# A nanobody on the surface of SecB

The surface in question is a patch of helices on the bacterial protein-export chaperone SecB, bordered by a short segment near the N-terminus and by the C-terminal tail. It mixes hydrophobic side chains with polar and charged ones.

Target sequence: MSMQSPEGGPPPADSPHLRVIAQYVKELSFRNPMAATSARAADAQPTIDMGVEVKSRPIGDAGDAYEVDLHISVDAKRDDQAMFSVDLTYSGLFQFMNVQQSDVEPLLWIECPRLLFPFSRQILAEITREGGYPPLLINPIDFTPLYWAELREREAKGAPVDFQQPNPFGEPR

Starting nanobody: EVQLVESGGGLVQAGESLRLSCAASGSISGILRMGWYRQPPGKQREGVAAITIGGDIYYAESVKGRFAISKANAKNTVYLQMNSLRPEDTAVYYCKVQRFLVNYWGQGTQVTVSS

Folding the sequences together gives this model.
Amino acid sequence: MSMQSPEGGPPPADSPHLRVIAQYVKELSFRNPMAATSARAADAQPTIDMGVEVKSRPIGDAGDAYEVDLHISVDAKRDDQAMFSVDLTYSGLFQFMNVQQSDVEPLLWIECPRLLFPFSRQILAEITREGGYPPLLINPIDFTPLYWAELREREAKGAPVDFQQPNPFGEPR
Amino acid sequence: EVQLVESGGGLVQAGESLRLSCAASGSISGILRMGWYRQPPGKQREGVAAITIGGDIYYAESVKGRFAISKANAKNTVYLQMNSLRPEDTAVYYCKVQRFLVNYWGQGTQVTVSS
């Protein structure tokens, strides 16, 4: 392990790591009700409302694979009239290798969508450009605060504490 | 890249206390777990204490009730309060930070407990 880049080559076989089995557009819808007039209003400044949501579900019976959905919604308006909208669900199928159960949820909320985001960002730029608009390039998203907000919501509701894996230090000896 | 700065080690008598600290800097978003490991002389490195992003705390059985881990999120710093130290606690203590799936290790700080 002489070179230790966080994003570098494959980890040792028995260390925790994540395999991306597949990634894909799961759903994409684009509505462009102002398409006929958009070329004439090139100097119009739209109001952009964007939403981001992460969902996941287990796949198969082995307990080590999950589908993660990164959902991004965009609604563009001008003078309170709909200009365009996009609903994109960009998904990945992930397999956790040597990962402790207590790390699975944080990885699903934080690491998996972080890996999917650049592809979804490019798709949003392409579909808006094909809609006749300047390409929409959204800024990078830090998913850690989204997970913190979820944890705070659970604590406020008094949710029961789930029992965790007995090995708190990652790999057993 | 995450950089780790450890401090607080030293030589103490049995029964005394020490407090270790480890400050993380650099690319600190996505830290899932922070903790302490130790390597006693001539032995393999072993886990001591860990705290997760969700606030779950774990201790090795040999230190339960004597050691306390805590974190200061605003400083990205984890602490290990070591009370009632014993000669068998003598080791090099390492801070470990897991960011996403990558582990970062401190350079280690020596703790020596004399009888």

Every structure and every verdict on binding here comes from computation, and none from experiment. Residues are numbered sequentially along each chain, not by an antibody scheme. Each variant is made from the best design so far, called the reference, and replaces it only by scoring above it.

## The CDR loops

Q: The starting nanobody has no reliable placement on SecB, so its residues have no contacts to go by. What does G54->L in CDR2 do?

A: It is predicted to impair binding and is dropped. The variant has no dependable pose either, so contacts cannot explain the result.

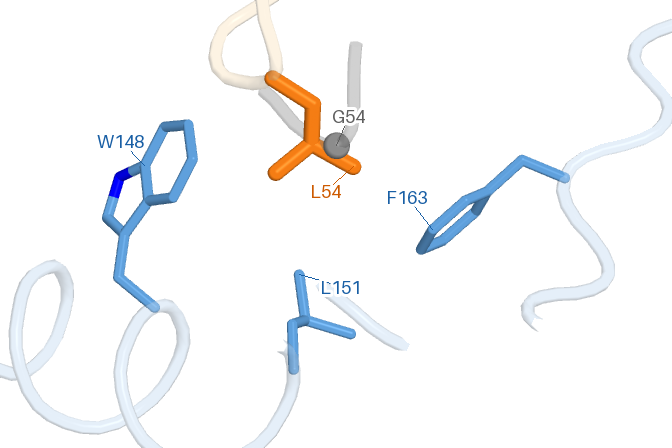
G54->L is shown with SecB's W148, L151 and F163, the old side chain in gray, the new one in orange and the target residues in blue. These views use one predicted model apiece and draw its polar contacts as dashes; the text follows the consensus of the predictions, so the two can differ.

Q: What about Q98->S with L101->H, both in CDR3?

A: The pair scores below the reference. One side chain shrinks and the other becomes more polar, but without a settled pose neither can be singled out.

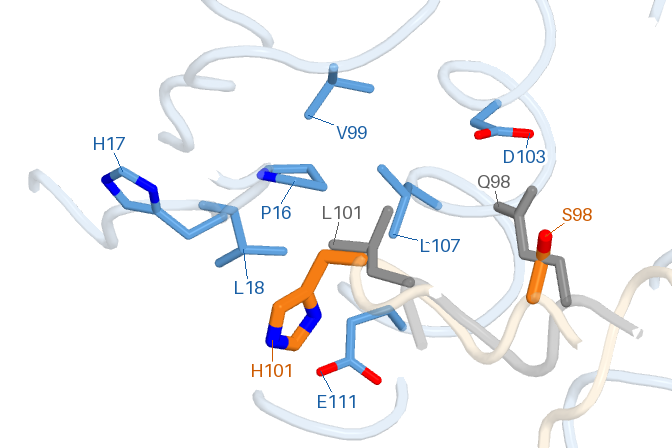
Q98->S and L101->H are shown with SecB's P16, H17, V99, D103 and L107.

Q: How does S29->A in CDR1 fare alongside L101->N in CDR3?

A: Predicted affinity falls. The placement remains uncertain and offers no structural reason.

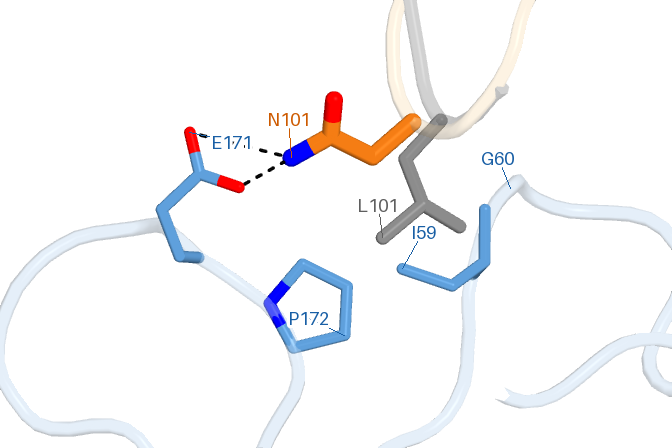
L101->N is shown with SecB's I59, G60, E171 and P172, the old binder overlaid on the new pose.

Q: What happens when R33->M removes a positive charge from CDR1?

A: The variant scores below the starting design, which remains the reference. The arginine may be useful, but there is no trustworthy pose to show how.

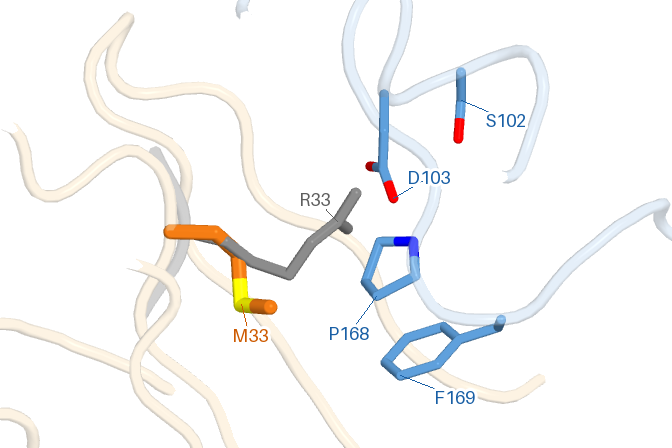
R33->M is shown with SecB's S102, D103, P168 and F169.

## CDR1 and CDR2 beside the helices

Q: Suppose the CDR2 glycine takes a long polar side chain, G54->Q. What follows?

A: Predicted affinity rises sharply, and this variant becomes the reference. The nanobody now has a defined pose. Its Q54 hydrogen-bonds to the target's S102 backbone and to Y147, while lying against Y147 and L151. Leucine did not help here, so the gain probably depends on the amide's hydrogen bonds more than on added bulk.

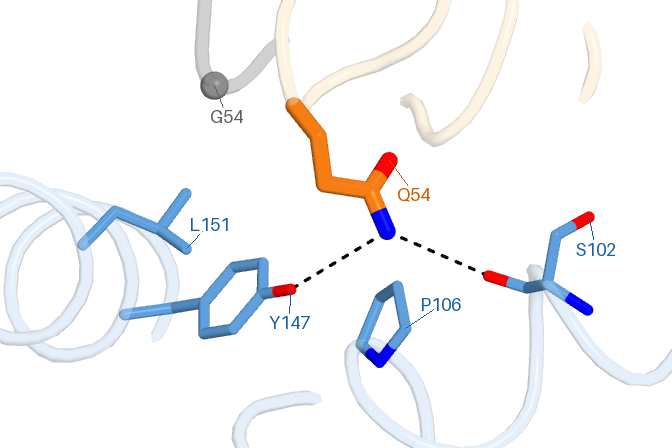
G54->Q is shown with SecB's S102, P106, Y147 and L151.

Q: Next to that glutamine, the binder's I53 rests on SecB's P106 and Y147. What comes of I53->L with Q54->D?

A: The variant scores far below the reference and loses its defined pose. Aspartate is shorter than glutamine and its charged side chain cannot donate a hydrogen bond, which could undo the polar contacts. Leucine's different branching may also contribute.

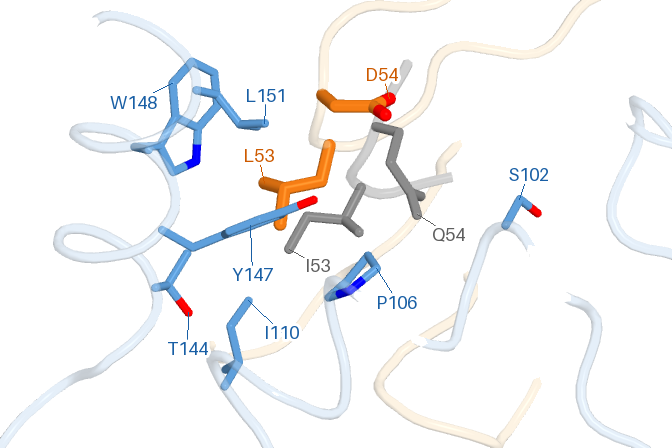
I53->L and Q54->D are shown with SecB's S102, P106, Y147, W148 and L151.

Q: In CDR1, S29 hydrogen-bonds to the target's D142 and T144, while D56 in CDR2 only grazes the target's Q165. What do S29->D and D56->A do?

A: Together they are predicted to improve binding, and both are carried forward. D29 makes only light contact with SecB's R114, D142 and T144, and A56 has no lasting partner, but the binder's Y58 gains a hydrogen bond to Q165. A negative charge near R114 may help, as may removing one near the tail. The contacts do not settle which matters.

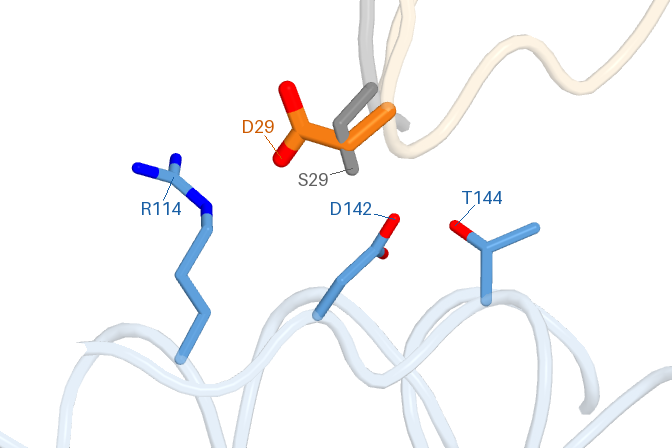
S29->D is shown with SecB's R114, D142 and T144.

## CDR3 and the surface around SecB's L107

Q: F100 in CDR3 lies against the target's L107, I110, E111 and R114. How does F100->K compare?

A: Predicted affinity falls steeply, and the nanobody can no longer be placed reliably. Lysine could in principle pair with E111, but it likely gives up the ring's broad packing while bringing a positive charge toward R114.

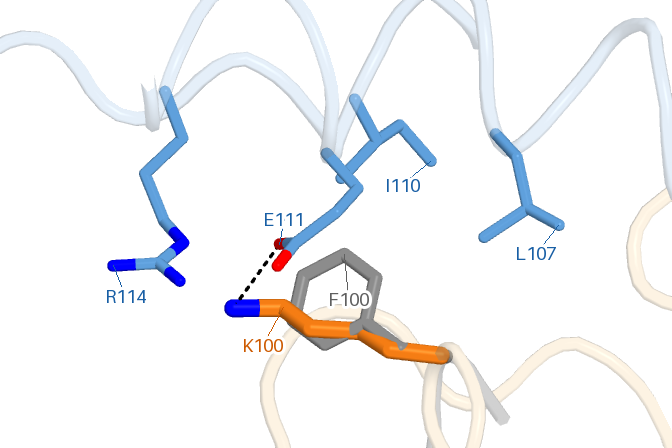
F100->K is shown with SecB's L107, I110, E111 and R114.

Q: The neighbouring L101 nestles among SecB's P16, H17, V99 and L107. What is the effect of L101->E?

A: It is predicted to impair binding severely, and no clear pose survives. These surroundings are mostly nonpolar, so the cost of burying a carboxylate is the likely reason.

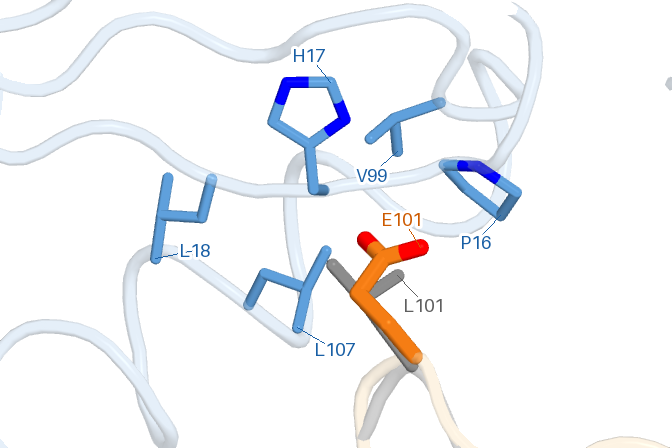
L101->E is shown with SecB's P16, H17, L18, V99 and L107, the variant overlaid on the earlier pose.

Q: In CDR1, D29 brushes the target's R114, D142 and T144, and L32 sits on its D103, P106 and L107. The binder's F100 still covers the patch around I110. What if D29->N, L32->Y and F100->W come together?

A: The variant scores far below the reference, with no settled placement. Two larger side chains may crowd the same stretch of helix, and a charge near R114 is lost as well. Their separate effects are unknown.

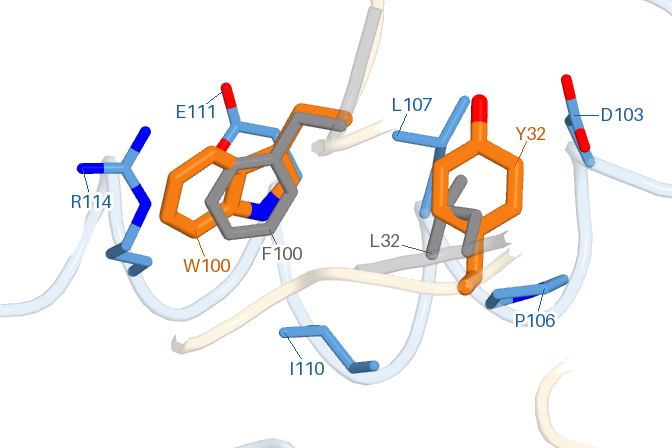
L32->Y and F100->W are shown with SecB's D103, P106, L107, I110 and R114, the variant overlaid on the earlier pose.

Q: The binder's L32 and L101 both touch SecB's L107, while A50 in CDR2 meets F169 in the target's tail. What results from L32->F, A50->F and L101->S?

A: Predicted affinity falls a long way, the pose becomes uncertain, and none of the mutations is kept. Serine probably leaves the leucine's nonpolar site underfilled, and a ring at position 50 may be too bulky, but this variant isolates neither effect.

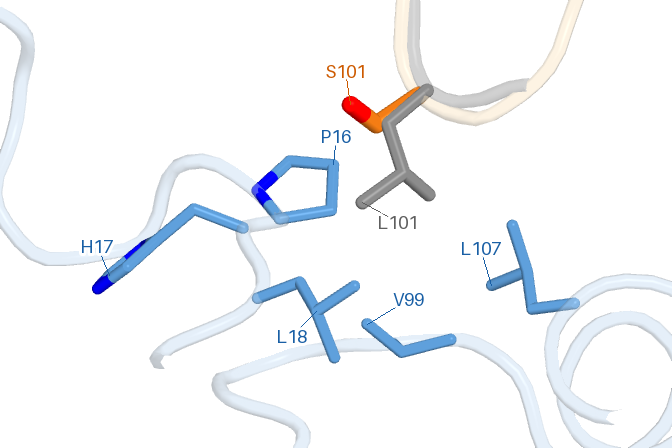
L101->S is shown with SecB's P16, H17, L18, V99 and L107, the variant overlaid on the earlier pose.

## CDR1 over SecB's D103 and P106

Q: The binder's L32 touches the target's acidic D103 as well as P106 and L107. What does L32->N do?

A: It is predicted to impair binding greatly. N32 does form a hydrogen bond to D103, and the binder's A50 picks up the target's P168, but the packing at position 32 is gone, along with the bond from Y58 to SecB's Q165. A new hydrogen bond apparently cannot repay the lost nonpolar contact.

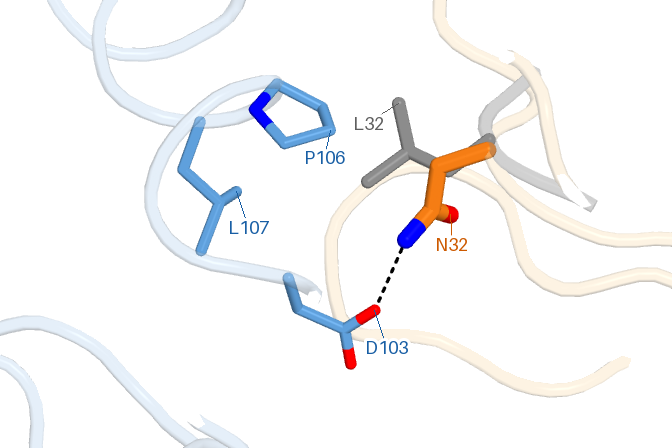
L32->N is shown with SecB's D103, P106 and L107.

Q: And from the same leucine, with the same partners, what about L32->F alone?

A: This variant scores above the reference and takes its place. F32 keeps the leucine's partners, and the backbone of the binder's I53 gains a hydrogen bond to SecB's W148. Other contacts lapse: the binder's G30 and Q54 lose their hydrogen bonds to the target's T144 and S102 respectively, and F100 leaves L107. The ring plausibly covers the helix more fully than leucine does. The earlier loss with L32->F therefore points to A50->F, L101->S or the combination.

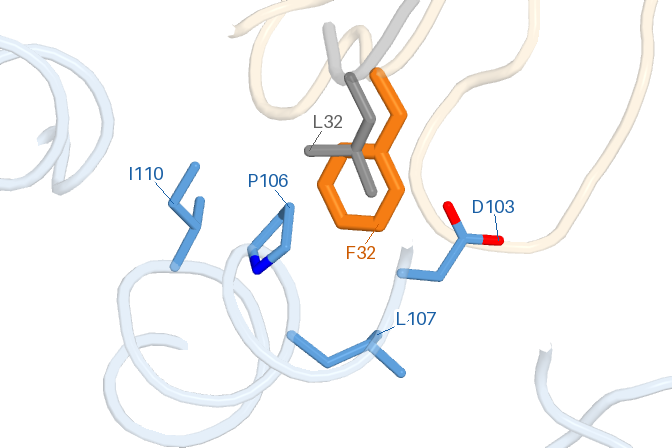
L32->F is shown with SecB's D103, P106, L107 and I110.

## From the helices to the C-terminal tail

Q: The binder's A50 now touches SecB's P168 and F169, and its I53 lies against P106, Y147 and W148. Its F100 rests on the target's I110, E111 and R114. Where do A50->Q, I53->V and F100->Y lead?

A: Predicted affinity rises, and all three mutations enter the reference. Q50 hydrogen-bonds to the target's Q165 while still touching F169. V53 no longer packs against W148 but keeps the backbone bond to it, and Y100 retains the ring's contacts while adding a hydrogen bond to R114.

Elsewhere, the binder's F32 trades SecB's D103 for I110, its Q54 reaches F163, its Y58 reaches N167, and its L101 loses V99. Adding hydrogen bonds while preserving most of the packing is a plausible explanation, though no single mutation can take the credit.

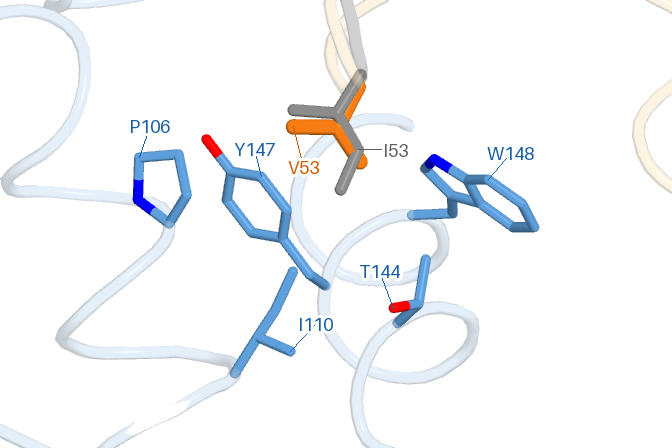
I53->V is shown with SecB's P106, I110, T144, Y147 and W148.

Q: R33 in CDR1 forms a salt bridge with the target's D103 and hydrogen bonds to S102 and Q165. In CDR2, Q54 bonds to SecB's Y147 and touches L151 and F163, while Y58 lies along the tail at Q165, N167 and P168. What happens with R33->Y, Q54->F and Y58->R?

A: The variant scores far below the reference, has no reliable pose, and is set aside. Tyrosine cannot supply the salt bridge, phenylalanine lacks the amide, and arginine replaces a ring that lay on the tail. Any of these could matter, and the first two agree with the earlier single mutations at positions 33 and 54.

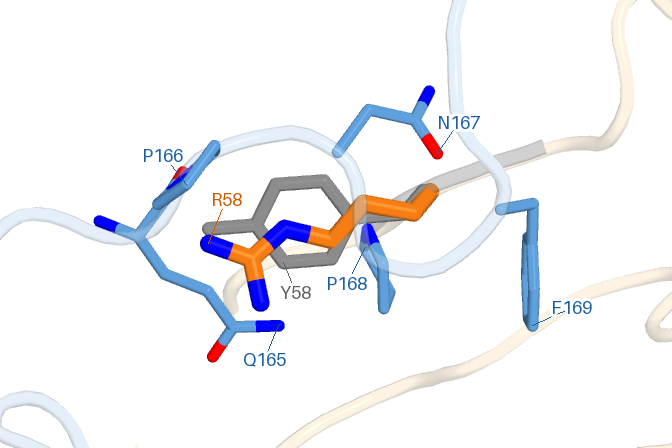
Y58->R is shown with SecB's Q165, P166, N167, P168 and F169, the variant overlaid on the earlier pose.

## The whole interface

The best design carries S29->D, L32->F, A50->Q, I53->V, G54->Q, D56->A and F100->Y. It scores far above the start, and its interface is modelled with confidence.

Final nanobody: EVQLVESGGGLVQAGESLRLSCAASGSIDGIFRMGWYRQPPGKQREGVAQITVQGAIYYAESVKGRFAISKANAKNTVYLQMNSLRPEDTAVYYCKVQRYLVNYWGQGTQVTVSS

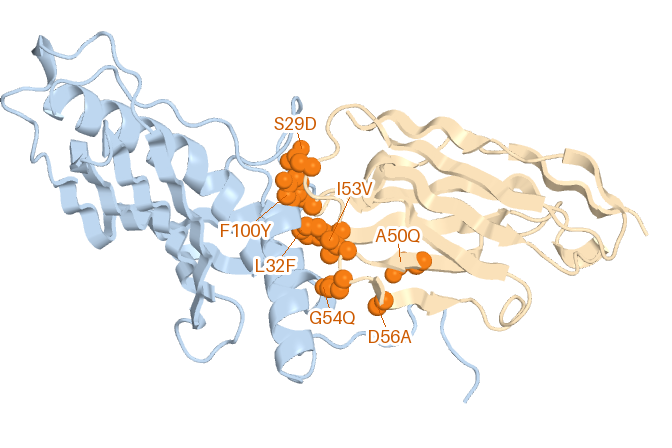
The final complex is shown with SecB in pale blue, the nanobody in pale orange and the side chains that differ from the start as orange spheres.

On SecB's helical patch at P106, L107 and I110, the predictions favor nonpolar cover from the binder: phenylalanine at 32, valine or isoleucine at 53, tyrosine or phenylalanine at 100, and leucine at 101, which also reaches the target's P16 and H17.

Around that core they favor polar side chains that reach specific partners. Glutamine at binder position 54, against SecB's Y147 and L151, brings the clearest predicted gain. The target's D103 is met by the binder's R33 and Q98, and its R114 by Y100 and by D29, which forms a salt bridge in the final model. The tail lies against the binder's Q50, Y58 and framework Y37.

The predictions disfavor lysine at binder position 100, glutamate at 101, asparagine at 32, methionine at 33 and leucine at 54. The case against tyrosine at 32, tryptophan at 100 and phenylalanine at 50 is weaker, since each appears only alongside other mutations. Overall, they favor adding hydrogen bonds where the nonpolar packing can stay in place.